# Editing a minibinder against a Cro/CI family transcriptional regulator

The target was a Cro/CI family transcriptional regulator from Betaproteobacteria.

Target sequence: MQNTSPVGCAAQFVGGLTVLARILEVAPPTVHEWKVGKRPVPAARCLAIELATKGTVTRKQLRPDDWHKYWPELAQAPANTAQAATETVAGQGA

Starting minibinder sequence: SFWELVREAEAKLTPEERREFRRILFSDAPPEEAYRRFKAFMRRLARKDERLARRLLREWKQYD

Predicted complex (target, then binder):
């Protein structure tokens, strides 16, 4: 459904490309370049966009190639959360 | 920093000029038209503060 880029969707959600630029404290052409794919959205900006759109545009969508490097918790594996186990002493070879 | 410069410019503008500036910044115009209107307004701002107008034009293009 959506021929619109994730940034384009975000701009529509907040009320315009310049409104998004204002929220993100960047000049309007910067957001335009993200929208058309001339530059990637910096990872540091992705959460602000996600929050501004109330989650309709996600960090995964904004950085599809490397989101898991920045936000591994978004891997949709809550059962594999977090509690990276303290490495136990597991010397049972035998 | 762009929006800090916008605030600085607005402090030097009349209320009518501020409304015009905001209309330019927030219009739904295509990017080429938006740039043309912005650049034209910066020429008018330069009559009051050339350095500020030049910095705004530079910031507008910084992420092109």
């Amino acid at each position: 459904m959506q021929n619109t880029s994730p940034v384009g969707c975000a701009a529509q959600f907040v009320g315009g490309l310049t409104v998004l630029a204002r929220i993100l404290e960047v000049a309007p052409p910067t957001v335009h370049e993200w929208k058309v794919g001339k530059r990637p959205v910096p990872a540091a900006r992705c959460l602000a966009i996600e929050l501004a759109t109330k989650g309709t545009v996600t960090r995964k969508q904004l950085r599809p190639d490397d989101w898991h490097k920045y936000w591994p918790e978004l891997a949709q594996a809550p059962a594999n959360t977090a509690q990276a186990a303290t490495e136990t002493v597991a010397g049972q070879g035998a | 920093s762009f929006w800090e410069l916008v605030r600085e410019a607005e402090a030097k503008l009349t209320p009518e000029e501020r409304r015009e500036f905001r209309r330019i910044l927030f219009s739904d115009a295509p990017p080429e038209e938006a740039y043309r209107r912005f650049k034209a307004f910066m020429r008018r701002l330069a009559r009051k503060d050339e350095r500020l107008a030049r910095r705004l034009l530079r910031e507008w293009k910084q992420y092109d």

All structures and binding changes were predicted computationally, and none was confirmed by measurement.

## Round 1

The starting design, the first reference, received P to M at position 31 and D to P at position 64. On this prediction, the edits would make binding much stronger.

In the binder's third helix, P31 had contacted only target H32, whereas the longer M31 also reached P28 and P29. Binder D64 had made backbone hydrogen bonds with target E33 and R39, but placed its negative charge near E33. P64 instead rested on target V26 and T30, and binder Y63 gained contact with target R39. Added packing or relief of repulsion could have contributed. The variant became the reference.

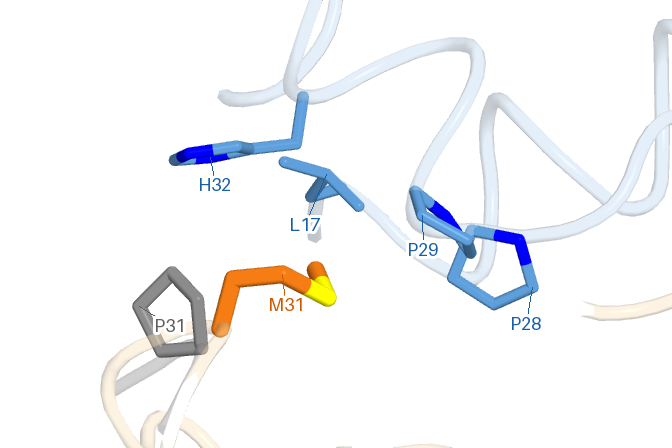
P to M at position 31, with the old side chain gray, the new one orange and target L17, P28, P29 and H32 blue. Here and below, any dashes link polar atoms that lie close in one sampled model; the text follows the consensus of the predictions, so the two can differ.

## Round 2

The edits were W to F at position 3 and F to E at position 26. In silico, they should sharply lower affinity for the target.

In the binder's first helix, W3 had lain against target T18, A21, R22 and E25 and hydrogen-bonded to the V26 backbone. In its second helix, F26 had covered target T18 and V19. The variant could not be placed reliably. Phenylalanine lacks tryptophan's ring NH, and glutamate poorly replaces a nonpolar ring, so either edit could have been responsible. Neither was kept.

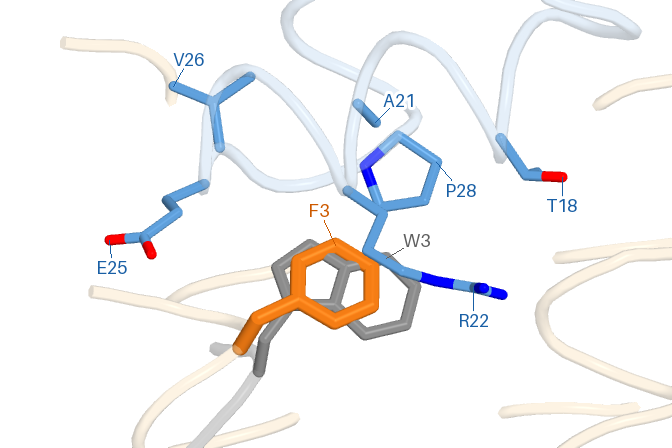
W to F at position 3, beside target T18, A21, R22, E25, V26 and P28.

## Round 3

This round combined R to E at position 7 with F to Y at position 26. With both in place, predicted binding was stronger than for the reference.

Binder R7 had made no consistent contact, while E7 grazed target R22, putting an opposite charge near that arginine. Binder Y26 preserved the ring packing on target T18 and V19 and added a hydroxyl. Both edits plausibly suited this patch, and they passed together into the new reference.

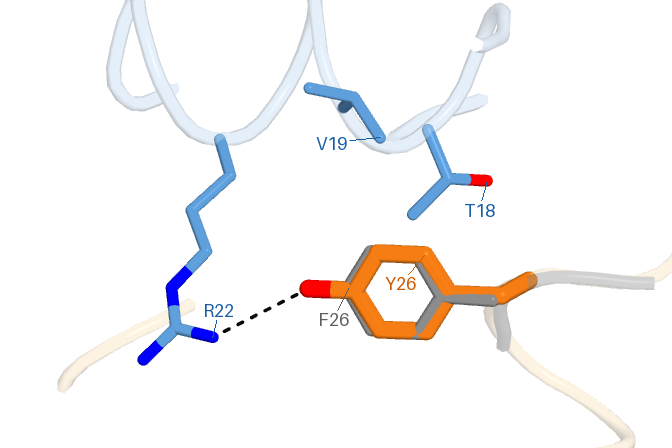
F to Y at position 26, with target T18, V19 and R22.

## Round 4

The binder received L to Q at position 25 and Y to S at position 26. The variant's computed affinity sank far below the reference.

Binder L25 had hydrogen-bonded to target T18 through its backbone, next to the Y26 ring on target T18 and V19. No dependable bound structure emerged. Glutamine could in principle keep a backbone bond, so shrinking the ring to serine seemed the likelier cause. Both edits were dropped.

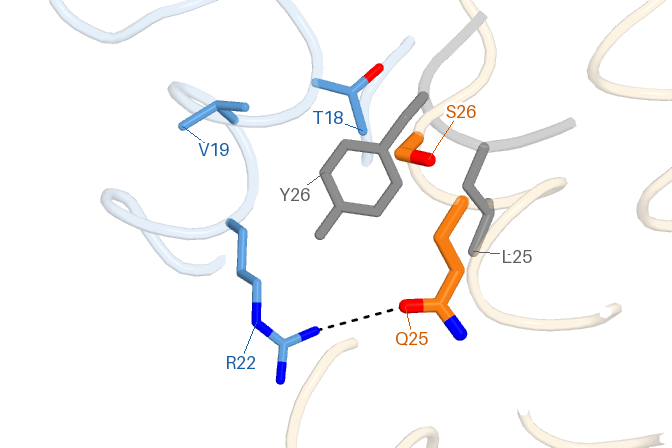
Y to S at position 26 and L to Q at position 25, near target T18, V19 and R22.

## Round 5

The edits were M to E at position 31 and E to W at position 59. On this prediction, they would make binding much weaker.

Binder E31 still met target H32, but lost methionine's contacts with P28 and P29 and brought a negative charge near target E33. In the binder's fourth helix, position 59 only brushed target A27 with either residue. Repulsion was a plausible cause, although a cost from the tryptophan could not be excluded. The reference stood.

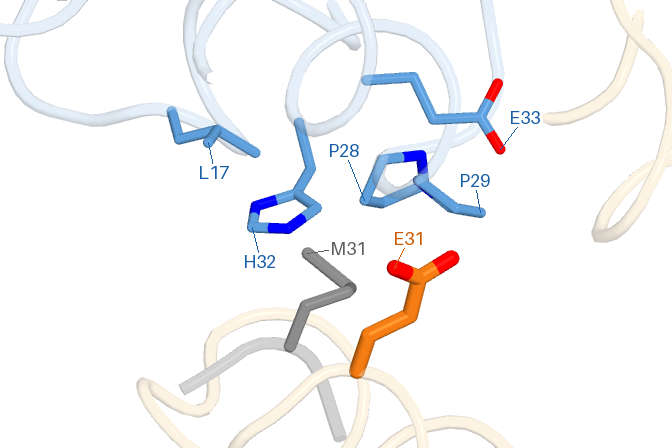
M to E at position 31, with target L17, P28, P29, H32 and E33.

## Round 6

This round paired L to Y at position 25 with M to K at position 31. In silico, the pair should greatly lower affinity.

In the reference, binder L25 bonded to target T18 through its backbone, and M31 lay on target P28, P29 and H32. The variant's placement was uncertain, leaving its contacts unknown. A charged lysine may have suited the prolines poorly, or tyrosine may have crowded the second helix. Neither edit was retained.

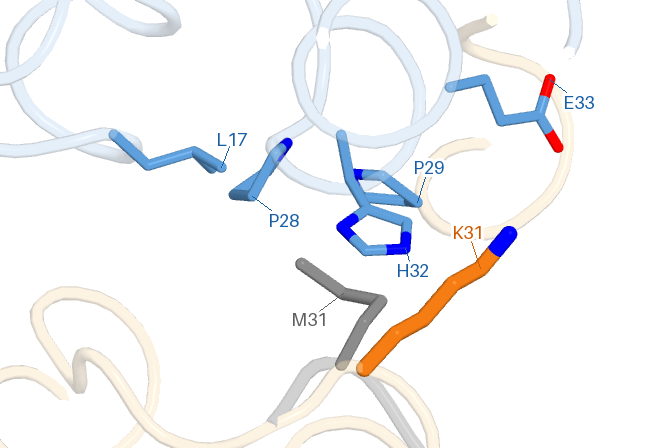
M to K at position 31, overlaid on the reference pose near target P28, P29, H32 and E33.

## Round 7

The binder received M to P at position 31 and Q to R at position 62. With these in place, modelled binding was about the same as for the reference.

Restored binder P31 kept target H32 and gave up P28 and P29. Position 62, in the binder's terminal loop, skimmed target T30 before and after. Unless arginine compensated, methionine's extra reach was worth little, which suggested that position 64 had mattered more in round 1. The reference was unchanged.

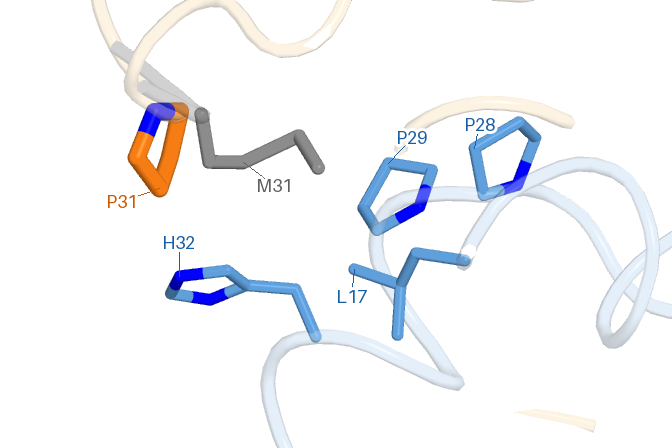
M to P at position 31, with target L17, P28, P29 and H32.

## Round 8

The edits were F to V at position 2 and K to F at position 61. The variant's predicted affinity rose above the reference.

Binder F2 had touched target A27 and P28, and the smaller V2 kept only A27. Binder K61 had lacked a stable partner, whereas F61 settled on target P29. Elsewhere, binder Y35 gained target P29 and binder W60 gained A27, while M31 lost both target prolines. Aromatic rings pack well against proline, which may explain the gain, though neither edit was tested alone. This variant became the reference.

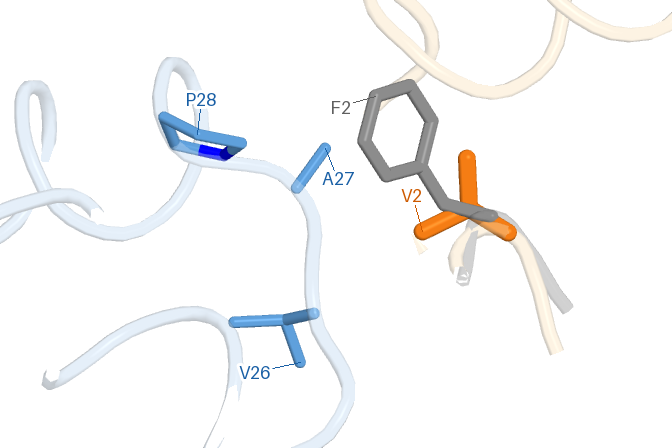
F to V at position 2, beside target V26, A27 and P28.

## Round 9

This round combined M to P at position 31 with K to R at position 39. On this prediction, binding would be essentially no different.

Binder position 31 contacted only target H32 as either methionine or proline. Binder position 39 kept its positive charge and still had no lasting target contact. The unchanged contacts fitted the level result, and the reference was retained.

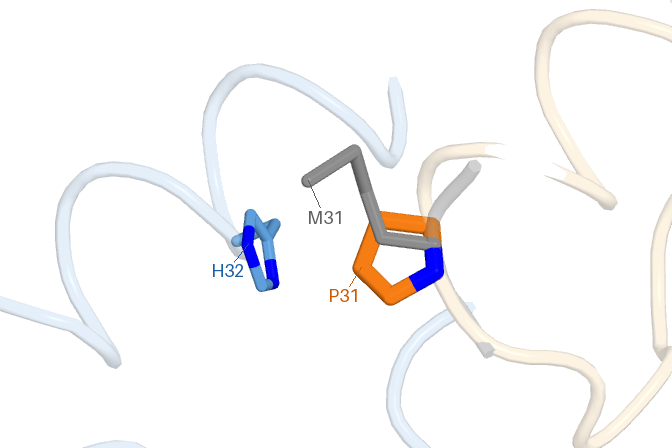
M to P at position 31, next to target H32.

## Round 10

The binder received W to Q at position 3 and M to N at position 31. In silico, these edits should lower affinity substantially.

Binder W3 had spanned target T18, A21, R22, E25 and P28 and bonded to the V26 backbone, while M31 touched only target H32. The variant gave no trustworthy complex. Glutamine can donate a hydrogen bond but lacks tryptophan's broad face, making position 3 the stronger suspect. Both edits were discarded.

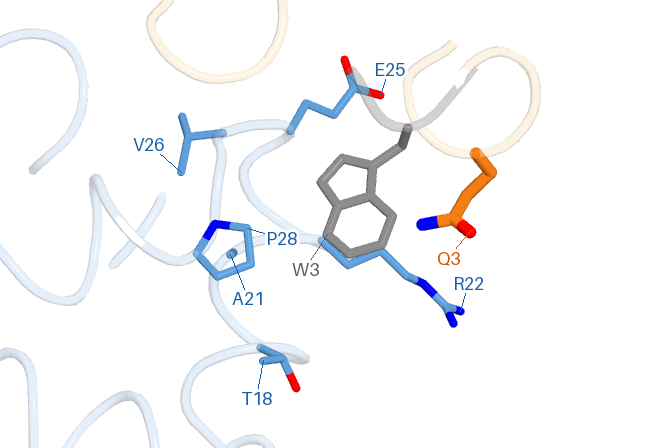
W to Q at position 3, with target T18, A21, R22, E25, V26 and P28.

## Round 11

The edits were W to E at position 3 and W to M at position 60. With both in place, binding was predicted to be far weaker than for the reference.

The binder lost both the W3 ring and the W60 ring, which had covered target A27, P28 and P29, and no clear binding arrangement was found. Reduced packing probably contributed, and the new glutamate might also have repelled target E25. The reference was kept.

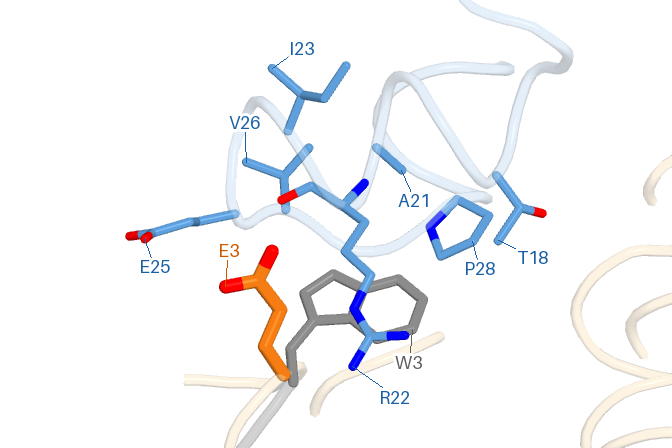
W to E at position 3, overlaid on the reference pose near target T18, R22, E25 and P28.

## Round 12

This round paired V to L at position 2 with Y to A at position 63. The variant's modelled affinity fell far below the reference.

Binder L2 contacted target A27 as valine had. Binder Y63 had rested on target T30 and R39 and hydrogen-bonded to W34, but A63 scarcely reached T30. Binder M31 regained target P28 and P29, while binder Y35 lost P29 and W60 lost A27. Removing the tyrosine was the likelier cause, and neither edit was carried forward.

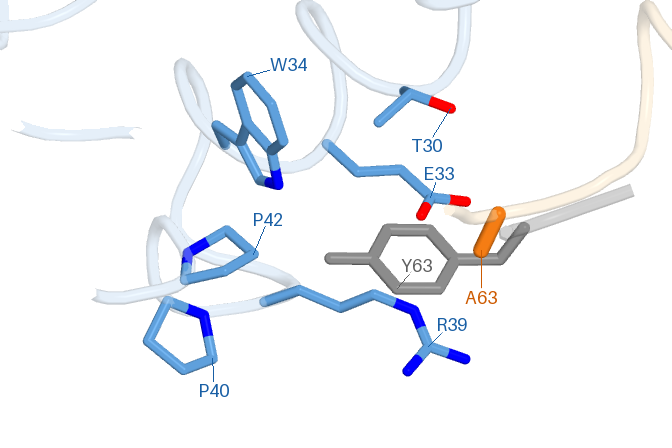
Y to A at position 63, with target T30, E33, W34, R39, P40 and P42.

## Round 13

The binder received L to I at position 25 and Y to F at position 63. On this prediction, the edits would make binding weaker.

Binder I25 kept the backbone bond to target T18, although neighbouring Y26 lost target V19. Binder F63 held none of tyrosine's contacts with target T30, W34 and R39. The hydroxyl may therefore have anchored the ring, though isoleucine could have shared the cost. The reference stood.

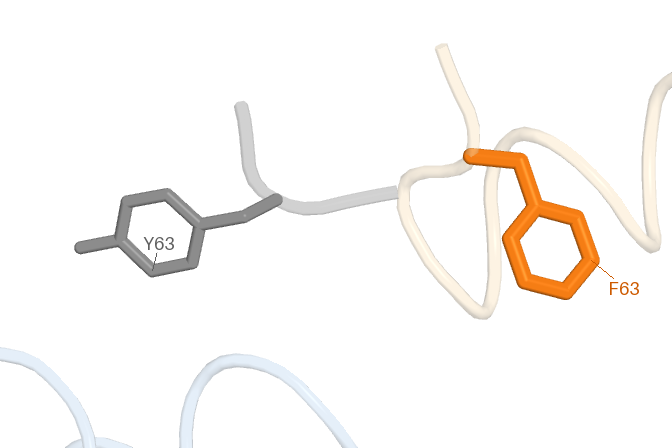
Y to F at position 63, with the earlier binder overlaid on the variant's pose.

## Round 14

The edits were W to K at position 3 and E to G at position 7. In silico, they should markedly lower affinity.

In the reference, target R22 both lay against binder W3 and formed a salt bridge with binder E7. The variant had no reliable bound model. Lysine replaced a broad ring with a charge that could repel R22, while glycine removed the salt bridge partner and may have loosened the first helix. Neither was adopted.

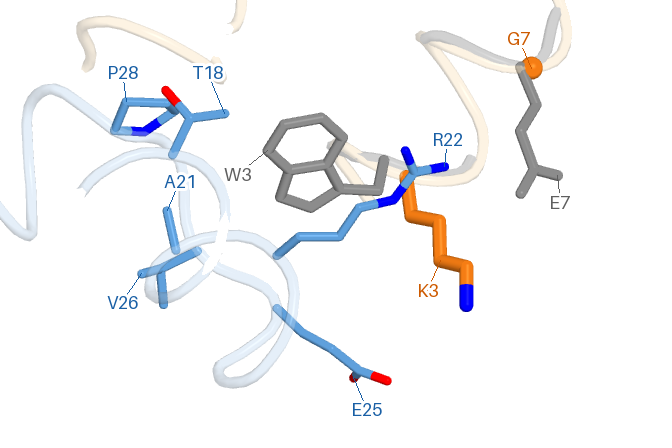
W to K at position 3 and E to G at position 7, overlaid on the reference pose near target T18, R22, E25 and V26.

## Round 15

This round combined L to S at position 25 with Q to Y at position 62. With these in place, computed binding was much weaker than for the reference.

Binder S25 retained the backbone bond to target T18, and Y62 gained one with target T30. However, binder Y26 lost its contact with target V19 and its hydrogen bond to R22, and binder Y63 lost its bond to target W34. Each edit may have displaced the adjacent tyrosine. Both were set aside.

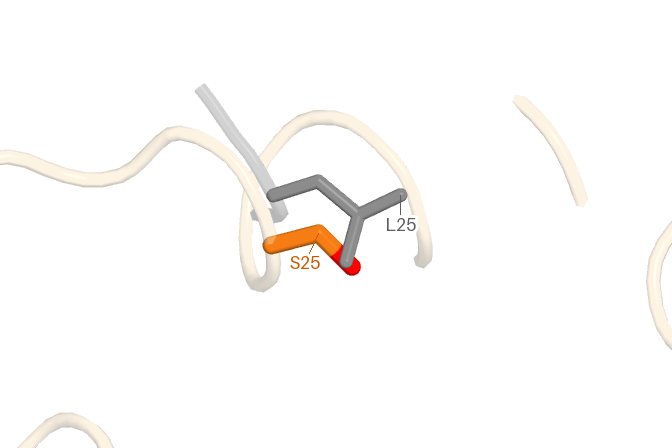
L to S at position 25 of the binder.

## Round 16

The binder received W to F at position 60 and Y to F at position 63. The variant's predicted affinity dropped far below the reference.

Binder W60 had covered target A27, P28 and P29, and Y63 had engaged target T30, W34 and R39. Although both positions stayed aromatic, the variant could not be positioned with confidence. The loss exceeded that in round 13, which also included F63, suggesting that ring size mattered at position 60. The reference was unchanged.

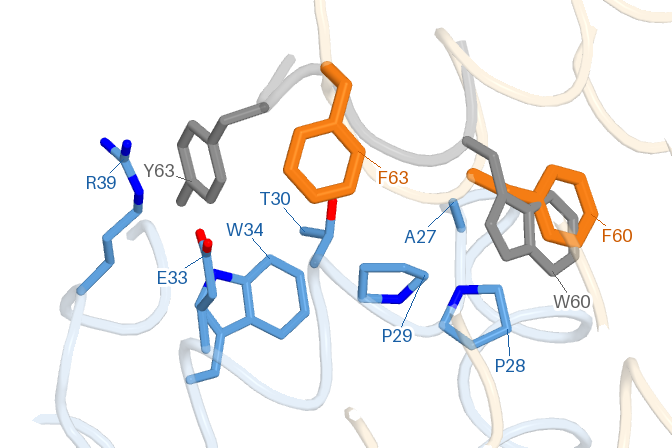
Y to F at position 63 and W to F at position 60, overlaid on the reference pose near target P28, P29, T30, W34 and R39.

## Round 17

The edits were V to I at position 2 and Y to A at position 26. On this prediction, they would make binding far weaker.

Binder V2 had touched target A27, while Y26 had covered target T18 and V19 and bonded to R22. The new contacts could not be established. Isoleucine was a modest change, so losing the ring probably mattered more, consistent with round 4. Neither edit was kept.

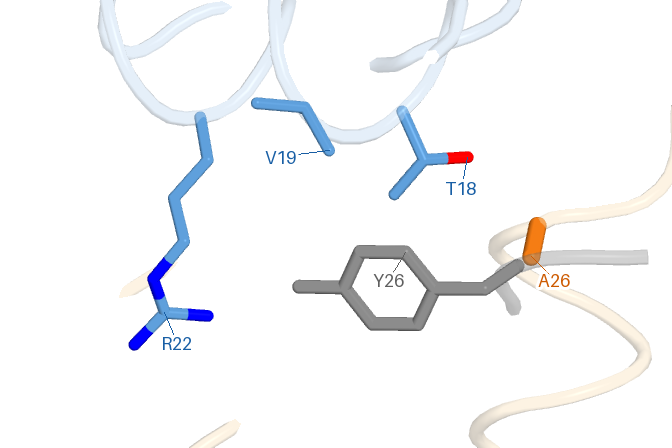
Y to A at position 26, with target T18, V19 and R22.

## Round 18

This round paired M to E at position 31 with F to Q at position 61. In silico, the pair should reduce affinity severely.

Binder M31 had rested on target H32, and F61 on target P29. No convincing complex was obtained. Glutamate may have approached target E33, as in round 5, and glutamine removed a ring from the proline surface, but these effects could not be separated. The reference was retained.

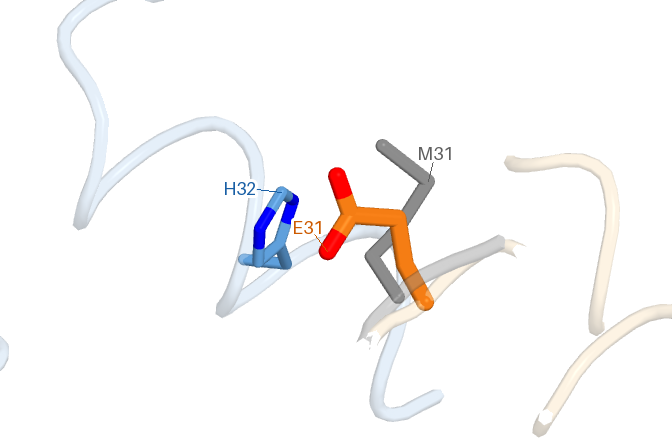
M to E at position 31, overlaid on the reference pose beside target H32.

## Round 19

The binder received Y to F at position 26 and F to M at position 61. With both in place, expected binding was much weaker than for the reference.

Binder F26 still covered target T18 and V19 but could not hydrogen-bond to R22, and M61 did not hold target P29. Binder W60, Y63 and P64 also lost their links to target A27, W34 and T30, respectively. This suggested a wider loosening of the binder's C-terminal region, and both edits were dropped.

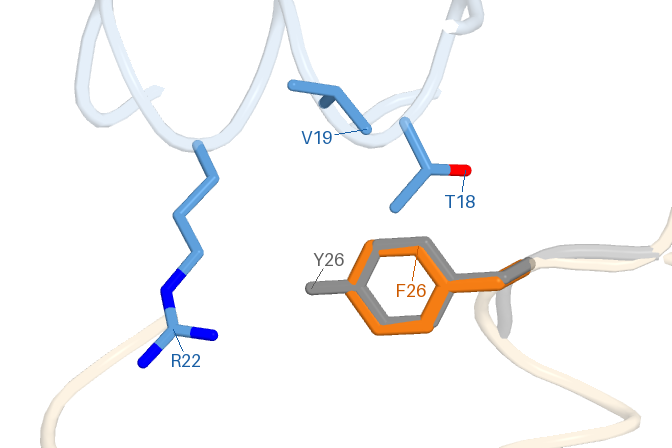
Y to F at position 26, with target T18, V19 and R22.

## Final design and target preferences

The best design came from round 8 and carried the edits of rounds 1, 3 and 8. It was predicted to bind far more strongly than the start, with a confidently modelled interface.

Final sequence: SVWELVEEAEAKLTPEERREFRRILYSDAPMEEAYRRFKAFMRRLARKDERLARRLLREWFQYP

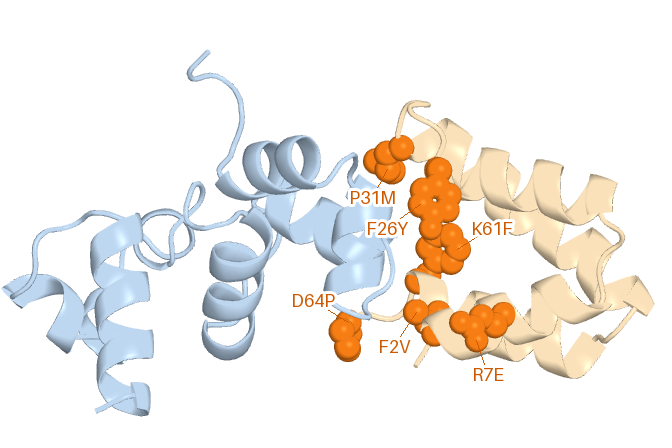
The final complex, with the target pale blue, the binder pale orange and side chains that differ from the start as orange spheres.

Because edits came in pairs, preferences at single positions remained inferences. Around target T18 to P28, the predictions favored tryptophan at binder position 3 and tyrosine at 26, each combining ring packing with a hydrogen bond. Glutamate at 7 complemented target R22, and leucine at 25 appeared to support binder Y26.

Over target A27, P28 and P29, they favored binder W60 and F61, assisted by Y35, with valine sufficient at position 2. In the terminal loop they favored tyrosine at 63, bonded to target W34, and proline over aspartate at 64. Position 31 accepted methionine or proline.

The predictions argued against shrinking the interface rings, removing the hydroxyls at 26 and 63, replacing binder L25, placing charged or amide side chains at 3 or 31, and bringing acidic residues near target E33.